User: The target is biphenyl 2,3-dioxygenase from Alphaproteobacteria, possibly just one domain of it.

Target sequence: MFARTLKIIFTYFIISFSFINYVISEDLTKQESIEKVVYFKGISGKSHYYEPSELTFYTGKLYRLILKNVSDSKHYFSSNSFSKSIFTRKIQINSNGKKLAEVKGIINEVEVWPNHQIEWWFIPIKTGRFEDLFCKVKDMKSGLKHSEMGMQGVIIIK

Starting minibinder: MSPEEKFESQLSPYASMVMERVAKQLREGPESPEEVAKFARNTLEEIRQFLAQDLQEDLEAMQ

Backbone model:
């Protein structure tokens, strides 16, 4: 009872404090995005990989991560530990330079088809080294997973 | 679940994560208490703003 009451009061204080700060100081709530690009590359039967395969992000900054597939195969960008360590503002999909769709919620993975791209807008919160970035697609020519052919990476949040 | 309860349930985990990051910055980082407070305030406000937008959409859908 007492501990639940303190949590409720603390929650309302944070909510109320945040509303006041939003009204009084817009500079605390509106930051420019930092653009990062990851290319999905490779040739079916030969190789599959992320470029770059090591990504670094800093806590508290708004990122616009562009995932661009320039390969001949569909690819996943999947990291459960990364997804649990960030606030996803949205996934945005554009067509012909215009917004086609936004997806909101907790996003664990994205699939991008050849010659397409998506934007992942997020704020990193929890620091760590996340080594579970990989593509789970199977290469039908080799019989290997794309991760076994080079499509894995590391995400570092500082 | 009420809209208020939904908002609290969505914000609370991120508030805990931010406070954990603050504790780490205070223990390990060279950053001043003022800079750590600024990080916490700005990050929580950004998250609150985006979740509040989603709540407003939910409330409109309930009409």
């Amino acid at each position: 009872m007492f501990a639940r009451t303190l949590k409720i009061i603390f929650t309302y204080f944070i909510i109320s404090f945040s509303f006041i700060n939003y009204v009084i100081s817009e500079d605390l709530t509106k930051q420019e995005s930092i653009e990062k690009v990851v290319y999905f590359k490779g040739i079916s039967g030969k190789s599959h990989y992320y470029e770059p395969s090591e990504l670094t992000f800093y806590t508290g900054k708004l990122y616009r991560l562009i995932l661009k597939n320039v390969s001949d195969s569909k690819h996943y960008f999947s990291s459960n530990s990364f997804s649990k360590s960030i606030f996803t503002r949205k996934i945005q999909i554009n067509s012909n330079g215009k917004k086609l769709a936004e997806v909101k919620g907790i996003i664990n993975e994205v699939e991008v088809w050849p010659n397409h791209q998506i934007e992942w807008w997020f704020i990193p919160i929890k620091t760590g080294r996340f080594e579970d970035l990989f593509c789970k697609v199977k290469d039908m020519k080799s019989g290997l997973k794309h991760s076994e052919m080079g499509m894995q990476g590391v995400i570092i949040i500082k | 679940m009420s809209p208020e309860e939904k908002f609290e349930s969505q914000l609370s985990p991120y508030a805990s994560m931010v406070m954990e990051r603050v504790a780490k910055q205070l223990r390990e980082g060279p950053e001043s208490p003022e800079e750590v407070a600024k990080f916490a305030r700005n990050t929580l406000e950004e998250i609150r703003q985006f979740l509040a937008q989603d709540l407003q959409e939910d409330l409109e859908a309930m009409q």

Advisor: All structures and outcomes here are computed predictions, and none comes from an experiment.

User: The first trial is Q to R at position 25, in the binder's first helix, where Q25 has no steady target contact. What happens?

Advisor: This is expected to hurt badly, so the starting design remains the template. R25 forms a hydrogen bond to the target's T59, but the binder shifts. The new bond probably does not make up for the altered fit.

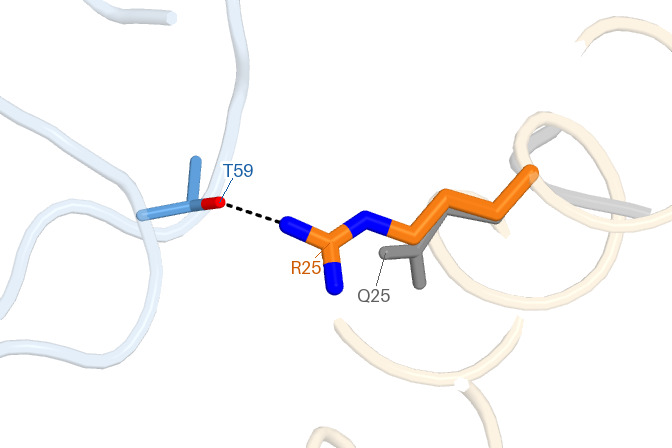
Q to R at position 25 beside the target's T59, with the old side chain gray, the new one orange and target residues blue. Dashes in these pictures mark polar contacts in a single prediction; only those that persist from model to model count as bonds in the text.

User: What about M to W at position 17 together with D to A at position 54? M17, in the first helix, rests on the target's S85 and I125, while D54, in the second, forms a salt bridge with its K104.

Advisor: The pair is expected to hurt severely and is dropped. No reliable binding pose emerges. Tryptophan may be too bulky, and alanine cannot form the salt bridge, but this trial cannot separate the effects.

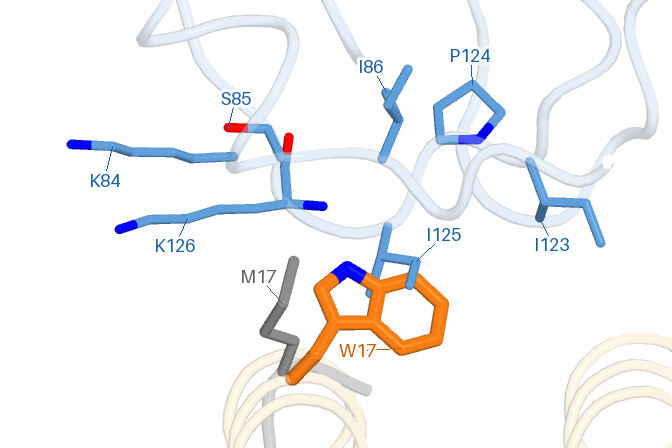
M to W at position 17, overlaid on the template's pose near the target's S85, I125 and K126.

User: And R to K at position 41, where the second helix leans on the target's L28?

Advisor: It is expected to make little difference, so the template stands. K41 loses L28, but as the pose shifts, the binder's Q49 takes over that contact. Its D54 also pairs with the target's R89, while its R21 stops packing against T59. These changes may cancel out.

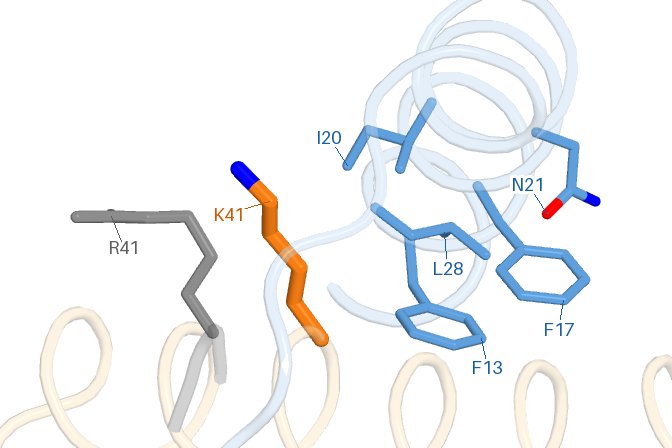
R to K at position 41, with the target's F17, I20, N21 and L28.

User: Next door, N42 only grazes the target's L28. How does N to L at position 42 fare?

Advisor: It is expected to hurt a great deal, and N42 stays. The variant cannot be placed on the target with confidence. Pairing two leucines sounds reasonable, and the slight original contact does not explain the loss.

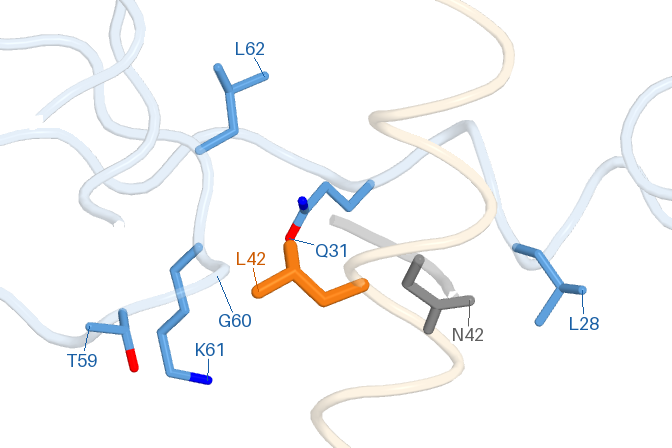
N to L at position 42, overlaid on the template's pose near the target's L28, Q31 and T59.

User: R48, also in the second helix, has no lasting target contact. What does R to D at position 48 do?

Advisor: The reversal is expected to hurt sharply and is not kept. The pose becomes uncertain. No lost contact accounts for this, though aspartate is a poor helix former and might unsettle the binder itself.

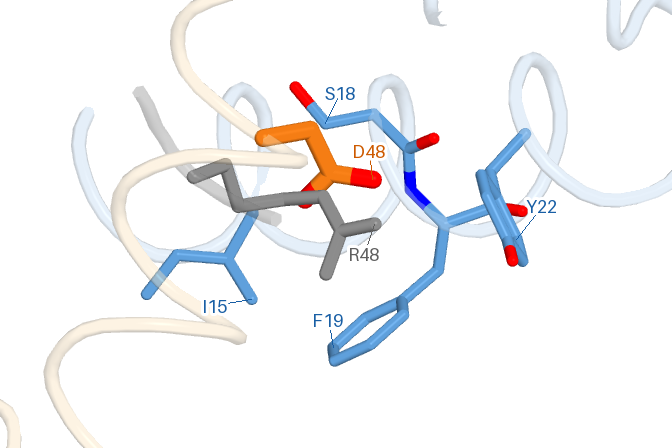
R to D at position 48, overlaid on the template's pose near the target's I15, S18, F19 and Y22.

User: The second helix's F50 lies against the target's F87 and R89. What about F to Y at position 50?

Advisor: This is expected to be about neutral, leaving the template unchanged. In a shifted pose, Y50 keeps both partners and reaches the target's K30. The binder's Q49 hydrogen-bonds to T29, and its D54 pairs with R89. The shared aromatic ring probably does the main work, with the hydroxyl merely tolerated.

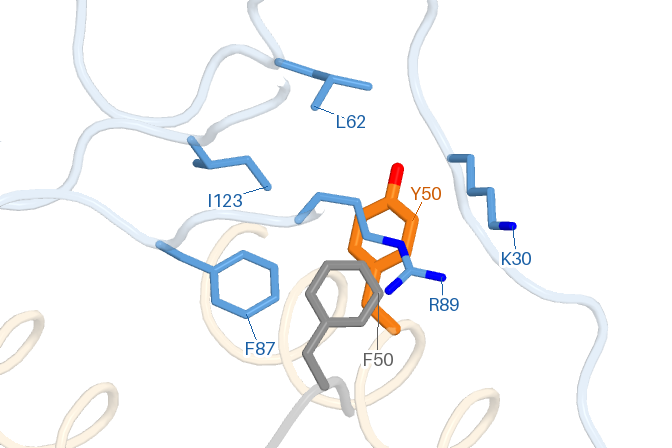
F to Y at position 50, with the target's K30, F87 and R89.

User: Back at the salt bridge to the target's K104, how does D to Y at position 54 do?

Advisor: It is expected to hurt heavily, so D54 remains. No dependable pose is found. Both variants lacking this aspartate fare poorly, which suggests its negative charge matters, although the alanine came with another edit.

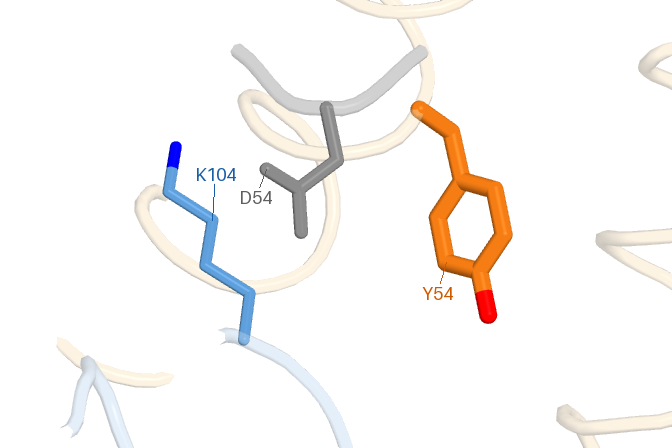
D to Y at position 54, overlaid on the template's pose beside the target's K104.

User: In the first helix, take L to F at position 11 with V to L at position 18. L11 has no steady partner, and V18 touches the target's I125. What follows?

Advisor: Together they are expected to hurt greatly, and neither is kept. The binder has no convincing placement. The larger side chains may crowd its core or the interface, but neither edit can be blamed alone.

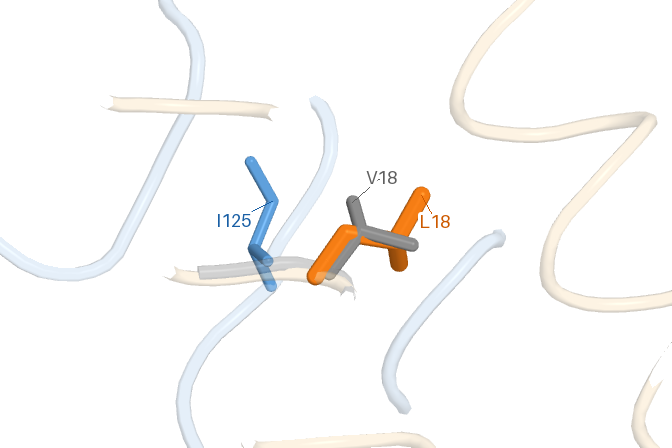
V to L at position 18, overlaid on the template's pose beside the target's I125.

User: In the second helix, what about F to W at position 39 with E to D at position 46? F39 sits against the target's T59 and G60, and E46 against its I123.

Advisor: These edits are expected to help, and both enter the template. W39 packs against T59 and hydrogen-bonds to it, while the shorter D46 just brushes G60 and I123. The binder shifts: its D54 gains a salt bridge to R89, its V18 leaves I125, and its K24 loses a hydrogen bond to T127. Tryptophan's ring NH plausibly suits a threonine neighbor, but the credit belongs to the pair.

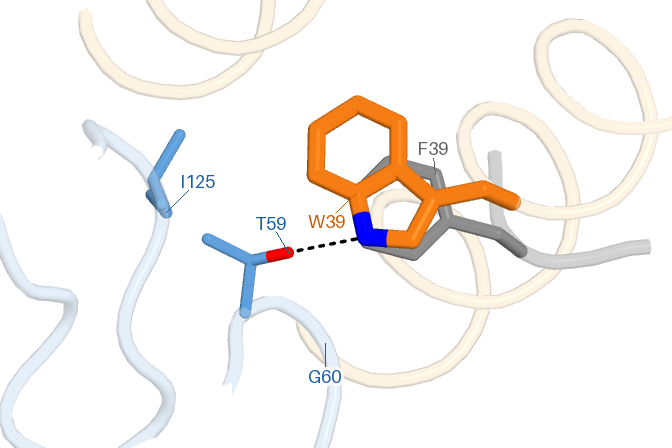
F to W at position 39, with the target's T59, G60 and I125.

User: S12, in the first helix, makes no steady target contact. How about S to M at position 12?

Advisor: That is expected to hurt considerably, so serine stays. M12 finds no partner either. Elsewhere, the binder's D54 loses its bridge to R89, while its W39 and D46 gain hydrogen bonds to the T59 backbone and Q31. The lost bridge may contribute, but the contacts do not explain so large a drop.

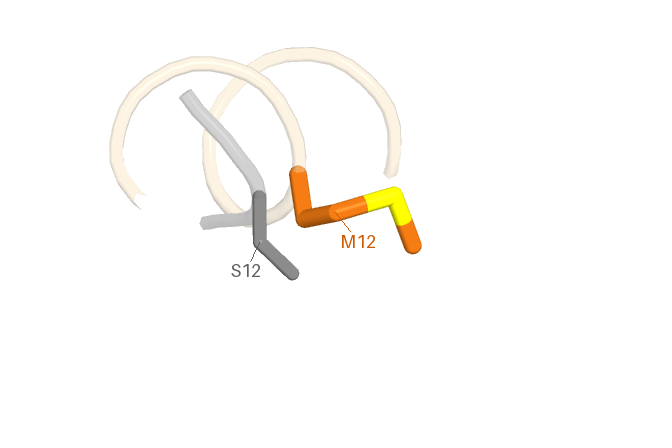
S to M at position 12, with no target residue close enough to be drawn.

User: The binder's M17 now touches the target's S85, I125 and K126. What comes of M to F at position 17?

Advisor: It is expected to hurt badly and is set aside. The prediction settles on no trustworthy pose. Together with the earlier tryptophan variant, this suggests the site accommodates a flexible chain better than a rigid ring.

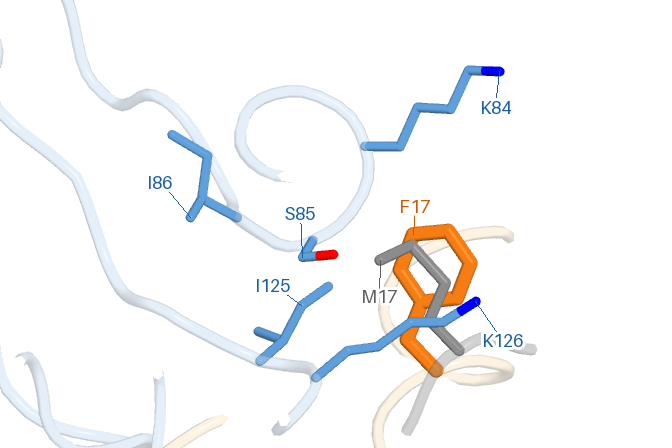
M to F at position 17, with the target's S85, I125 and K126.

User: One helical turn away, Y14 packs against the target's F87 and I125. And Y to L at position 14?

Advisor: This edit is expected to hurt severely, so the template keeps Y14. The binder's placement becomes unreliable. Leucine is hydrophobic, but it probably lacks the reach and flat face needed to cover this patch.

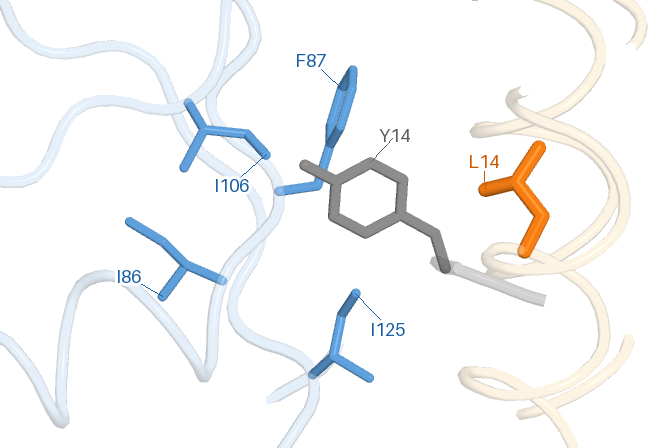
Y to L at position 14, overlaid on the template's pose near the target's F87 and I125.

User: R21, in the first helix, rests against the target's T59 and T127. What does R to E at position 21 do?

Advisor: It is expected to help, and E21 joins the template. The glutamate packs against the target's K126 and T127 and hydrogen-bonds to both the side chain and backbone of T127. The binder's K24 and Q25 also gain hydrogen bonds to T127. A carboxylate can accept bonds from this loop, and it likely suits the positive K126 better than arginine does.

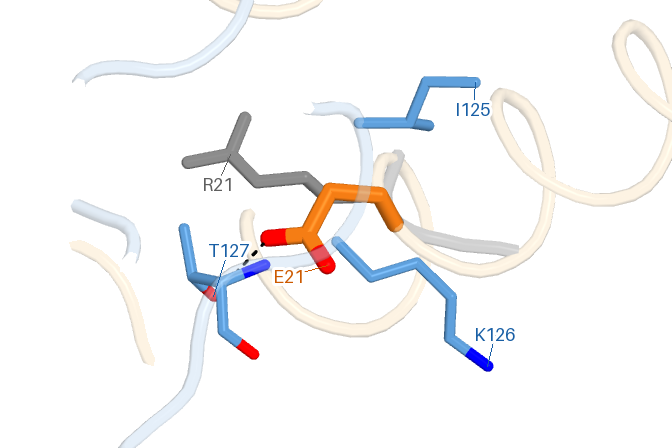
R to E at position 21, with the target's I125, K126 and T127.

User: What about A to K at position 37, a second-helix site with no steady target contact?

Advisor: The effect is expected to be negligible, and the edit is not adopted. K37 has no steady partner either, although the binder's R48 now touches the target's F17. The lysine may simply point into solvent.

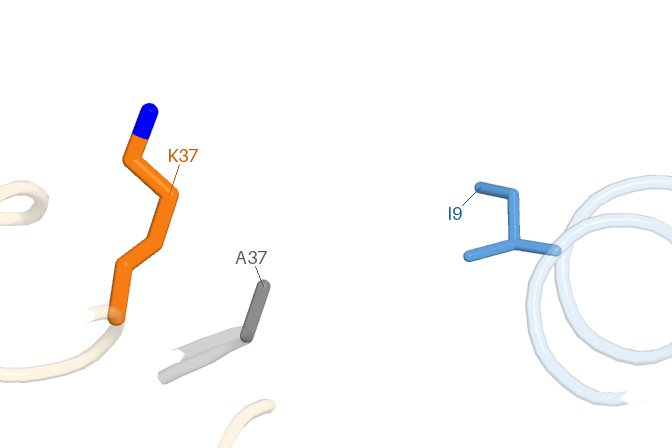
A to K at position 37, with the target's I9.

User: Now take M to L at position 19 with P to A at position 33. M19, in the first helix, touches the target's L6, and P33, in the second, has no regular partner. How do they fare?

Advisor: They are expected to leave things much as they are, so the template holds. The pose shifts, and neither new residue has a steady target contact. The contact with L6 therefore seems dispensable.

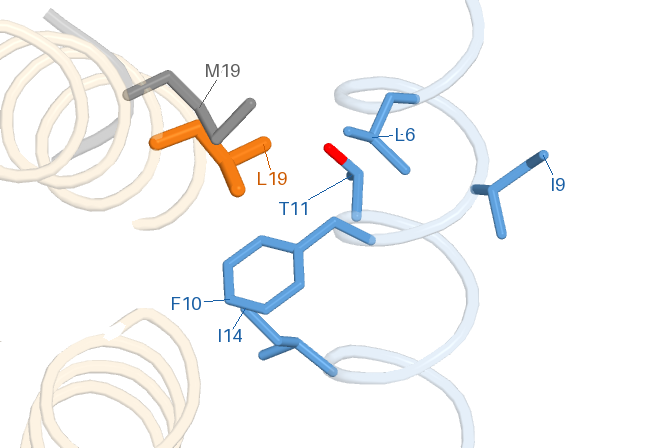
M to L at position 19, with the target's L6, I9 and F10.

User: The second helix's I47 packs against the target's F87 and I125. What happens with I to L at position 47?

Advisor: It is expected to hurt a lot, and I47 stays. L47 keeps F87 but trades I125 for I123. As the binder shifts, its V18 picks up I125, its Q25 loses the bond to T127, and its T43 leaves G60. The two side chains are the same size, so isoleucine's branching probably sets the fit.

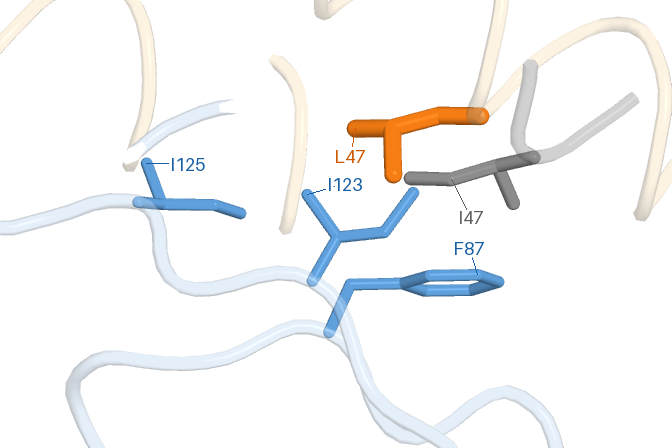
I to L at position 47, with the target's F87, I123 and I125.

User: In the current template, D46 hydrogen-bonds to the target's Q31. What about D to M at position 46?

Advisor: This is expected to help, and it becomes the template. M46 gives up the hydrogen bond and packs against the target's L28, Q31 and I123. The pose shifts, bringing the binder's M19 against Y12 and I15, and its L26 against I8. A flexible nonpolar chain probably fills the space between L28 and I123 better than a short, charged one.

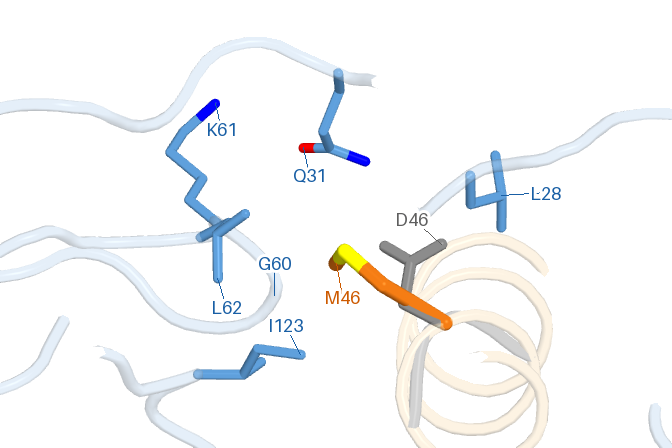
D to M at position 46, with the target's L28, Q31 and I123.

User: Which design is best overall?

Advisor: The latest template, which carries E21, W39 and M46. It has a confidently modelled interface and is predicted to bind far better than the starting design.

Final sequence: MSPEEKFESQLSPYASMVMEEVAKQLREGPESPEEVAKWARNTLEMIRQFLAQDLQEDLEAMQ

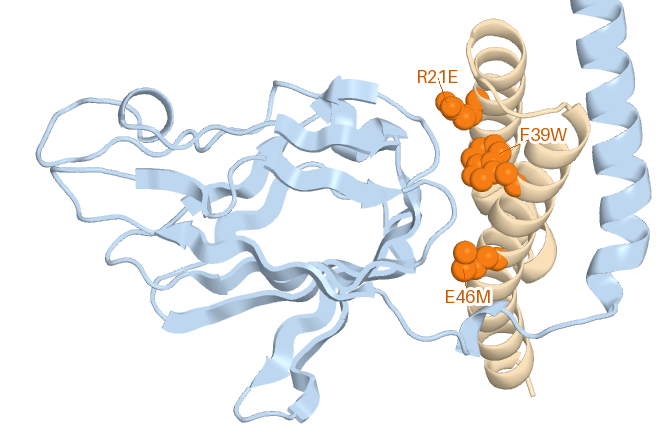
The whole final complex, with the target pale blue, the binder pale orange and side chains that differ from the start as orange spheres.

User: What does this target want from a binder?

Advisor: The predictions favor a closely fitted hydrophobic center around the target's F87, I123 and I125. On the binder, that means aromatic Y14, flexible M17, beta-branched I47, an aromatic ring at position 50, and nonpolar M46 reaching toward the target's L28.

Around that center, they favor acidic binder residues: E21 at the target's K126 and T127, and D54 between its R89 and K104. The binder's W39 offers packing and a hydrogen bond to T59, though it is never tested alone. Contacts with the target's N-terminal helix vary between designs and are a less certain guide.

The predictions argue against rings at binder position 17, leucine at 14, 42 or 47, and removing the charge at 54. Positions with no steady contact also call for care, since M12, R25 and D48 in the binder are each expected to hurt badly.